Mutations in a nanobody modelled against translation initiation factor IF-3

The target is translation initiation factor IF-3 from Mycoplasmopsis, possibly a single domain of it.

Target sequence: MDYGKFKYDRKKKQKEIKEKQTNVQNREVRLTPLIGENDLMVKSKKAREFLLKGDRIKVSLKLRGREIGRKDLGLATLEKFFKTLEDIAEITKEAKLVNDRFLDMNLQPNKQKIAKYLKELNSDKQKEAKEGENNAKDEN

Starting nanobody, numbered sequentially rather than by an antibody scheme: EVQLVESGGGLVQAGGSLRLFCAASGFPVSNYAMAWLRQAPGKRREWVALIINGRNIEYADSVKDRFTISRDNAKNTVSLQMNSLKPEDTAIYFCARIEGGLDLLWGQGTQVTVSS

Folding the sequences together gives this model.
């Protein structure tokens, strides 16, 4: 058997299989109503990484003790959290109380918002870089 | 060391085709949204295509139905098949990794020249 052809055919087959599979994962990010600003930003950065990979996120906010009577506090925290991601993401399930203890909200990436983000970044860089000559002329 | 290296550019007649390749090193392309952008001389850089995963793909209106972005996770590459090329497609083409905020990682680019 031709060793080189066998390896080539196997790699081609694996590529076709991977291209057909959806590699979307479901992630969970947990919050509390009184989460500190630093911890919120850490969780936001992580969520942003998942969203830019194409993953979906369930944001689950746990209410404890006297917090169960203060759903408004939890909803405000969820809204604050979403605001940190609204440039790249959309809500697929609005915040909803689950088992009297959790406020759950679902997010996914929004490809049109991400494309708009790329468009806006390029415009800003174009304006700043237009003073001098462009010396990045590499010809093959 | 994180790098993106574009290749496959060249001179082609209008109506022709080219396939660009972007080889990534230092990270798996499966972990990031990836894009192609282009910049013609004296013009602003514009995005061309976006791939988040195999089912989340967007194209600029100017290239829709002519260009196809794809990703090979095993080879750690992103490709751009360009068909029905026009002179206005002449530009340096950049592959980019999309990070949060305003940060993009891109390579040196590869020149595509479409003659009439």
């Amino acid at each position: 058997m031709d060793y080189g052809k066998f390896k080539y055919d196997r790699k081609k087959k694996q590529k076709e299989i991977k291209e057909k599979q959806t590699n979307v994962q479901n992630r969970e990010v947990r919050l509390t109503p009184l989460i500190g600003e630093n911890d919120l930003m850490v969780k936001s950065k992580k969520a942003r990484e998942f969203l830019l990979k194409g993953d979906r996120i369930k944001v689950s906010l746990k209410l404890r003790g006297r917090e169960i009577g203060r759903k408004d506090l939890g909803l405000a925290t969820l809204e604050k959290f979403f605001k940190t991601l609204e440039d790249i993401a959309e809500i697929t399930k609005e915040a909803k109380l689950v088992n009297d203890r959790f406020l759950d909200m679902n997010l996914q990436p929004n490809k049109q918002k991400i494309a708009k983000y790329l468009k806006e970044l390029n415009s800003d860089k174009q304006k700043e870089a237009k003073e001098g000559e462009n010396n990045a002329k590499d010809e093959n | 060391e994180v790098q993106l290296v574009e290749s496959g550019g060249g001179l082609v007649q209008a109506g022709g085709s080219l396939r660009l390749f972007c080889a990534a090193s230092g990270f798996p392309v499966s972990n990031y949204a990836m894009a192609w952008l282009r910049q013609a001389p004296g013009k602003r850089r514009e995005w061309v295509a976006l791939i988040i995963n195999g089912r989340n793909i967007e194209y600029a209106d100017s290239v829709k139905d002519r260009f196809t972005i794809s990703r090979d996770n095993a080879k750690n590459t992103v490709s751009l098949q360009m068909n029905s090329l026009k002179p206005e497609d002449t530009a340096i083409y950049f592959c980019a990794r999309i990070e949060g905020g305003l940060d993009l990682l891109w390579g040196q680019g590869t020149q595509v020249t479409v003659s009439s």

All structures and binding effects described here are predictions from computation, and none is an experimental finding.

(1) Computed for G101->F: much weaker binding than the template, meaning the best design so far, here the starting nanobody. In CDR3, G101 had only grazed target R48 and Y117, and the mutant could not be placed reliably on the target. A rigid aromatic ring may have been too bulky for this spot.

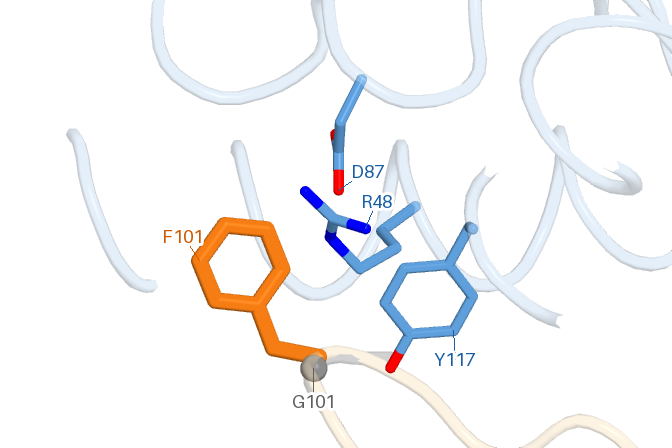
G101->F laid onto the earlier design's pose near target R48, D87 and Y117, with the old side chain gray, the new one orange and target residues blue. Throughout, dashed lines are the polar contacts of just the one model drawn; the text follows the consensus of the predictions, so the two can differ.

(2) The mutant combining G100->W and G101->V was predicted to bind far less avidly than the template. These CDR3 glycines had lightly touched target R48, with G100 also near target L52 and G101 near target Y117. No dependable pose remained. Added bulk or restricted backbone freedom could have been responsible, at either position.

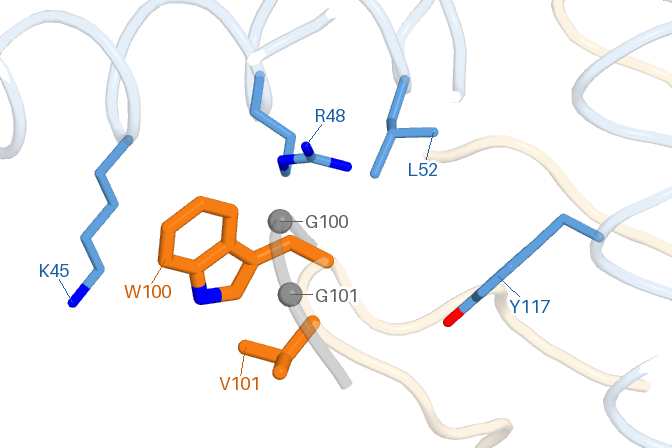
G100->W and G101->V with target K45, R48, L52 and Y117.

(3) In terms of binding, L102->H presumably made the nanobody inferior to the template. Like leucine, histidine at this CDR3 position lay against target Y117 and hydrogen-bonded to it through the backbone. The pose moved, however: binder W47 gained a backbone hydrogen bond to target N122 but left target A115, and binder L104 left target L121. The more polar ring may have seated the neighbouring hydrophobic residues less well.

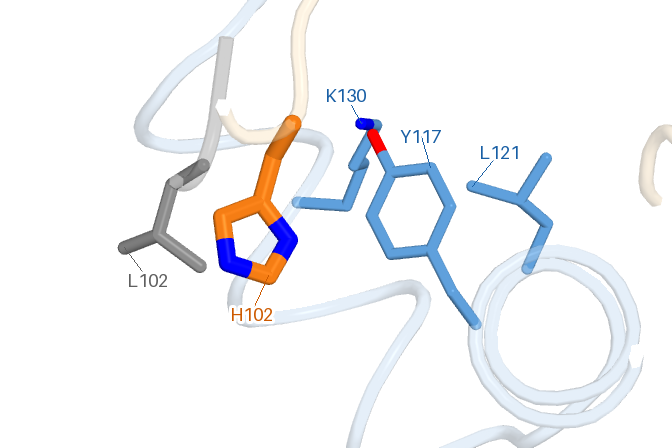
L102->H with target Y117, L121 and K130.

(4) Given I52->A, the mutant was expected to fall far short of the template in binding. I52 in CDR2 had rested against target K111, and no credible pose was found once it was shortened. Lysine has a long hydrocarbon stem, which isoleucine can cover and alanine probably could not reach.

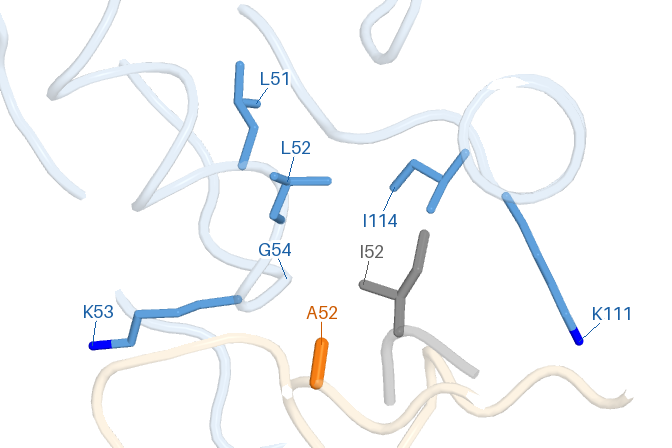
I52->A with target L51, L52, K53, G54, K111 and I114.

(5) The L50->S mutant was modelled as a much weaker binder than the template. L50 in CDR2 had covered I114, A115 and L118, a hydrophobic patch on a target helix. With small, polar serine there, the complex had no well-defined arrangement, suggesting that burial of this patch was central to the interface.

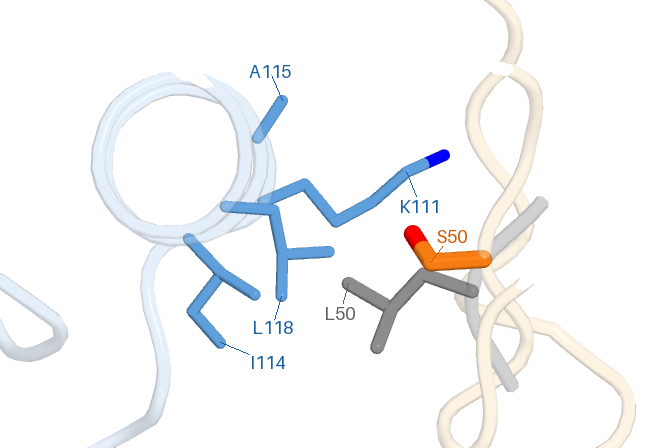
L50->S with target K111, I114, A115 and L118.

(6) Computed for E99->G: tighter binding, and this mutant became the template. Glutamate and glycine at this CDR3 position both merely brushed target L52. The pose shifted and binder N31 stopped packing against target K53, so the contacts did not explain the gain. Removing a charge beside a leucine, or freeing the loop backbone, may have helped.

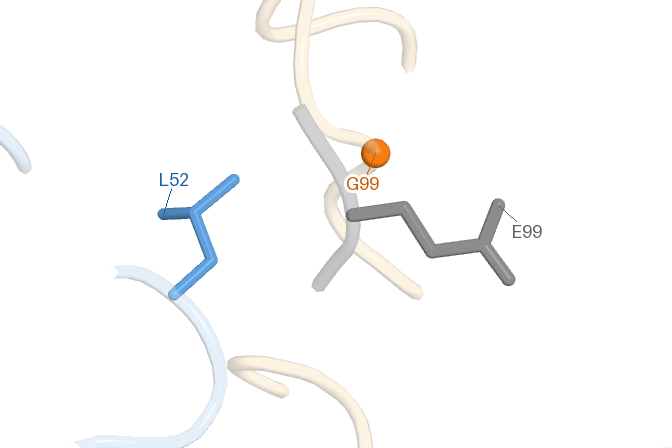
E99->G with target L52.

(7) The mutant carrying N53->T and E58->A, both in CDR2, was predicted to bind less avidly than the template. N53 had leaned on target T22, whereas threonine only skimmed target V24, K53 and G54. E58 had lain against target K111 and A115, and alanine retained only K111 in an altered pose. Either loss of packing could have mattered, as could the removal of an acid beside a lysine.

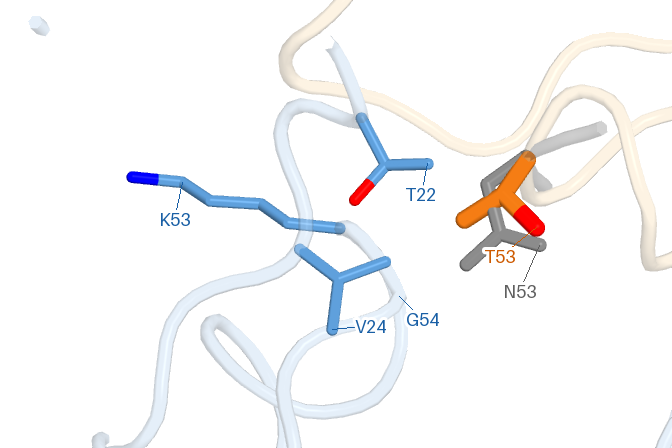
N53->T with target T22, V24, K53 and G54.

(8) For binding, N31->W together with L102->W presumably left the nanobody far inferior to the template. N31 in CDR1 had hydrogen-bonded to target K53, while L102 had sat against target I88 and Y117 and made its backbone hydrogen bond to the latter. The mutant yielded no trustworthy pose. Either large indole ring might have crowded its site.

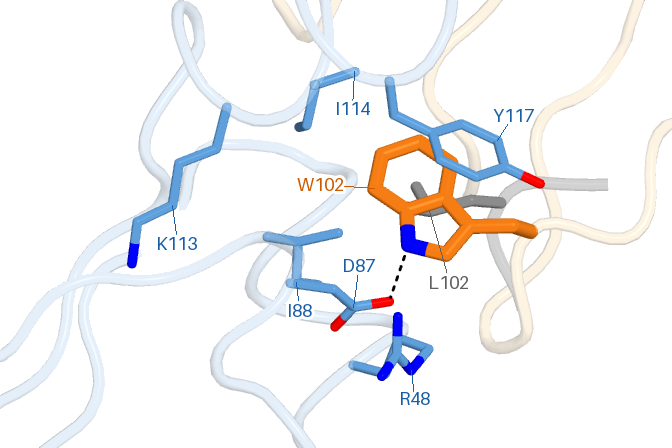
L102->W with target R48, D87, I88, K113, I114 and Y117.

(9) Given D103->K, binding was expected to fall well below that of the template. D103 in CDR3 had no persistent contact with the target, yet the mutant could not be positioned with confidence. Reversing the charge may have disturbed the loop itself, or been unfavourable near a lysine-rich target.

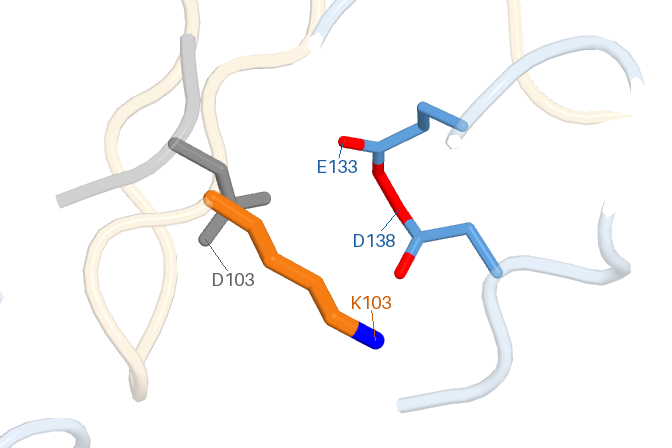
D103->K with target E133 and D138.

(10) The mutant with A33->V and R97->I was a weaker predicted binder than the template. In CDR1, A33 had packed against target L52 and formed a backbone-to-backbone hydrogen bond with it. Valine touched target L52 and I114 but lacked that bond, and neither residue at CDR3 position 97 steadily met the target. As the pose changed, binder L37 reached target L118, and binder R45 and L104 reached target N122. Binder E58 meanwhile lost target A115, and binder L102 lost both its packing and its hydrogen bond with target Y117. The new contacts apparently did not compensate, though neither mutation could be singled out.

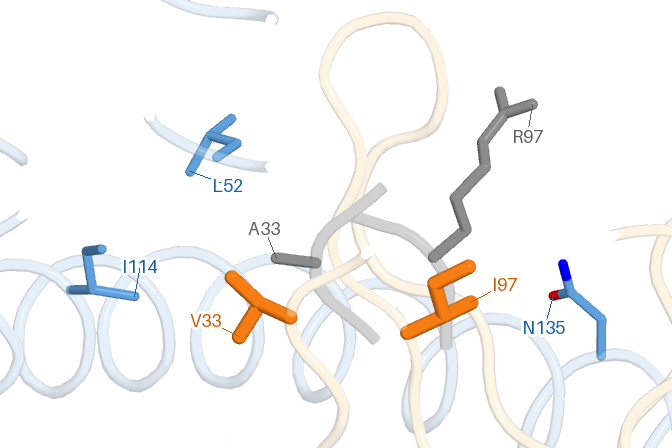
A33->V and R97->I with target L52, I114 and N135.

(11) Computed for D103->Y: far weaker binding than the template, with no reliable pose. The aspartate had held no lasting target contact to lose. Since a neutral aromatic residue fared as poorly as lysine, loss of the negative charge seemed a plausible common cause.

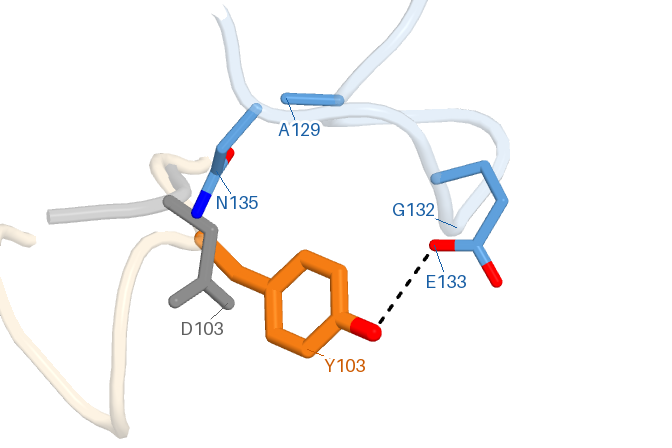
D103->Y with target A129, G132, E133 and N135.

(12) The A33->H and E58->V double mutant was predicted to bind much less avidly than the template. A33 had been held against target L52 by packing and a backbone hydrogen bond, and E58 had touched target K111 and A115. No convincing pose emerged. Histidine may have obstructed the close approach of the backbones, although the loss of the glutamate could also have contributed.

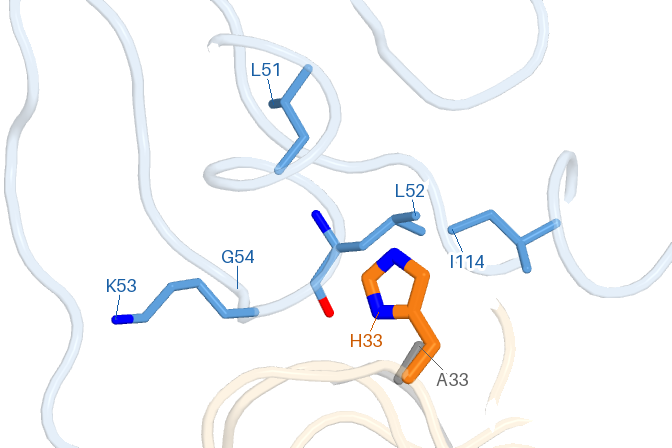
A33->H laid onto the earlier design's pose, with target L51, L52, K53, G54 and I114.

(13) In binding terms, Y32->F presumably left the nanobody about on par with the template, which was retained. Both rings at this CDR1 position made only glancing contact with target L52 and K53, so the tyrosine hydroxyl appeared to contribute little.

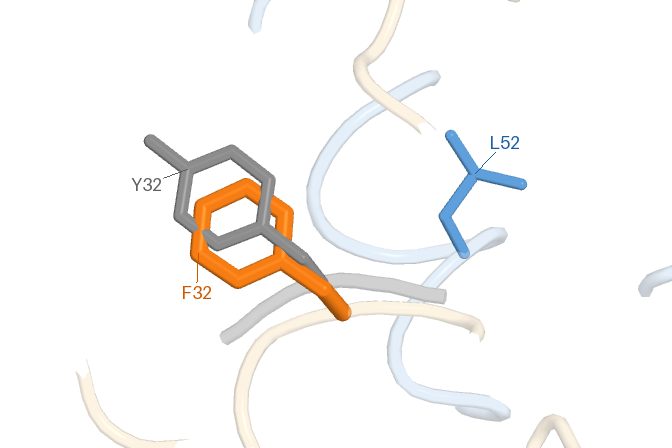
Y32->F with target L52.

(14) Given G100->S and L102->G, the mutant was expected to bind far less well than the template. G100 had made a backbone hydrogen bond to target R48, and L102 had engaged target I88 and Y117. The mutant had no dependable pose. Removing the leucine side chain probably sacrificed hydrophobic packing, but the effect of the serine could not be separated from this.

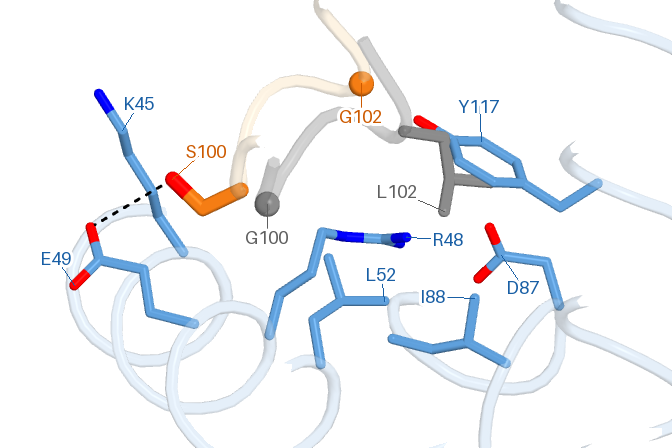
L102->G and G100->S with target K45, R48, E49, L52, D87, I88 and Y117.

(15) The D103->E mutant was modelled as a stronger binder and became the template. Neither acid made a steady target contact, leaving the gain without a direct explanation. Taken with the lysine and tyrosine mutants, it suggested that this position favoured a negative charge, perhaps better placed on the longer side chain.

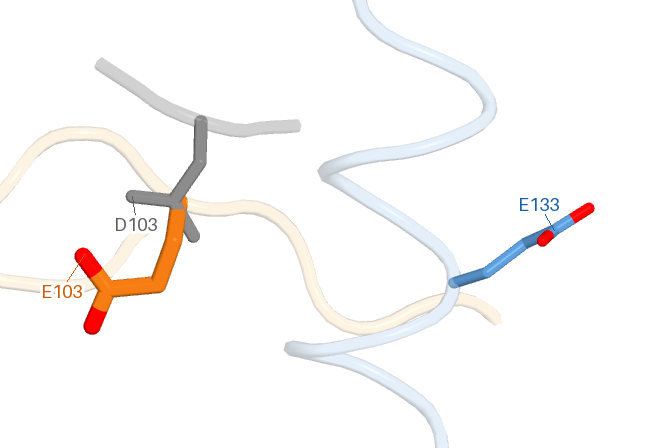
D103->E with target E133.

(16) Computed for N31->L with I98->W: much weaker binding than the template. Position 31 moved from target K53 to target K45 and E49, adding a backbone hydrogen bond to target R48. CDR3 position 98 exchanged target L118 for target D87, I114 and Y117. In the displaced pose, binder W47 traded target A115 for packing and a backbone hydrogen bond with target N122, and binder N56 hydrogen-bonded to target K111. The hydrogen bonds from binder A33 and N53 to the backbone of target L52 and G54, respectively, were lost. One or both larger residues may have pushed the nanobody out of its preferred register.

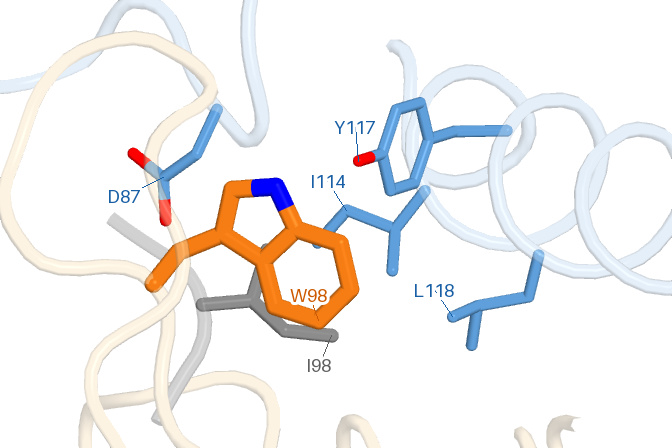
I98->W with the old binder laid onto the new pose, showing target D87, I114, Y117 and L118.

(17) The mutant combining G54->E and G100->P was predicted to bind more avidly and was adopted as the template. In CDR2, G54 had made no steady contact, and glutamate just reached target T22. P100 preserved the backbone hydrogen bond to target R48 and added packing against target E49, while binder I52 gained target I114. Proline may have stiffened CDR3 in a suitable shape and glutamate may have complemented the basic target, but their contributions were not separated.

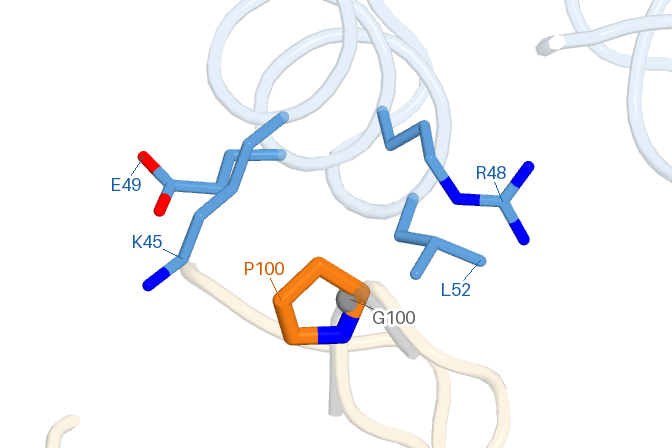
G100->P with target K45, R48, E49 and L52.

(18) As to binding, G101->Q presumably made the nanobody roughly equal to the template, and it was not carried forward. Glycine had grazed target R48, and glutamine lightly touched target K45 as well, in a shifted pose. Glycine was thus not essential, at least in this template. A flexible polar chain may have been easier to accommodate than the earlier phenylalanine or valine.

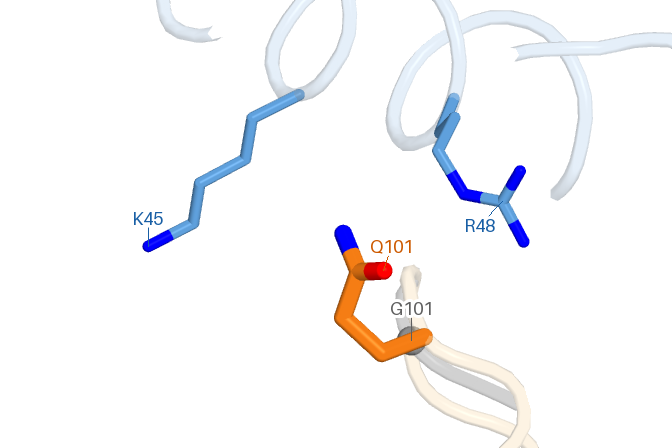
G101->Q with target K45 and R48.

The best design overall was mutant 17, carrying E99->G, D103->E, G54->E and G100->P. It was predicted to bind far better than the starting nanobody, with a confidently modelled interface.

Final sequence: EVQLVESGGGLVQAGGSLRLFCAASGFPVSNYAMAWLRQAPGKRREWVALIINERNIEYADSVKDRFTISRDNAKNTVSLQMNSLKPEDTAIYFCARIGPGLELLWGQGTQVTVSS

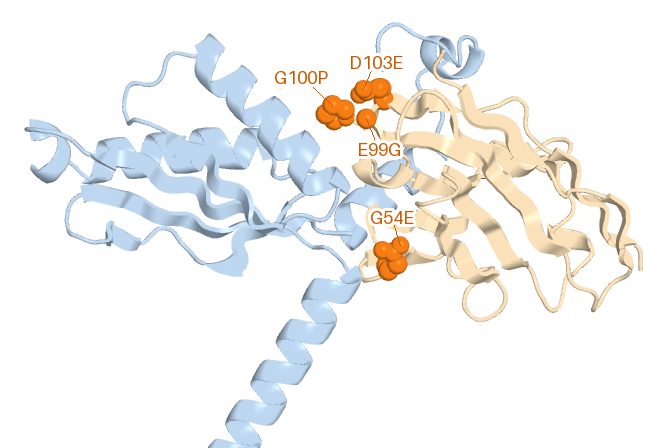
The whole final complex, with the target pale blue, the binder pale orange and side chains differing from the start as orange spheres.

For this target, the predictions favoured hydrophobic coverage of the helix running from K111 to L121. Binder W47, L50, I98 and L104 converged on target L118, I52 bridged target L52, K111 and I114, and L102 lay against target I88 and Y117. Sizeable aliphatic side chains were preferred at binder positions 50, 52 and 102. Around them, the favoured design kept a small A33 for its backbone hydrogen bond to target L52, and an acidic E58 that formed a salt bridge with target K111 and a hydrogen bond with target Q112. Binder I57 and P100 supplied backbone hydrogen bonds to target K111 and R48, respectively.

In CDR3, the predictions favoured glycine at 99 and glutamate at 103, along with proline at 100 when paired with E54 in CDR2. They argued against shortening L50 or I52, placing phenylalanine at 101 or histidine at 102, and removing the acid at 103. Larger residues at 31, 33 and 98, and tryptophan at 100 or 102, were also disfavoured, although these were examined only alongside other mutations.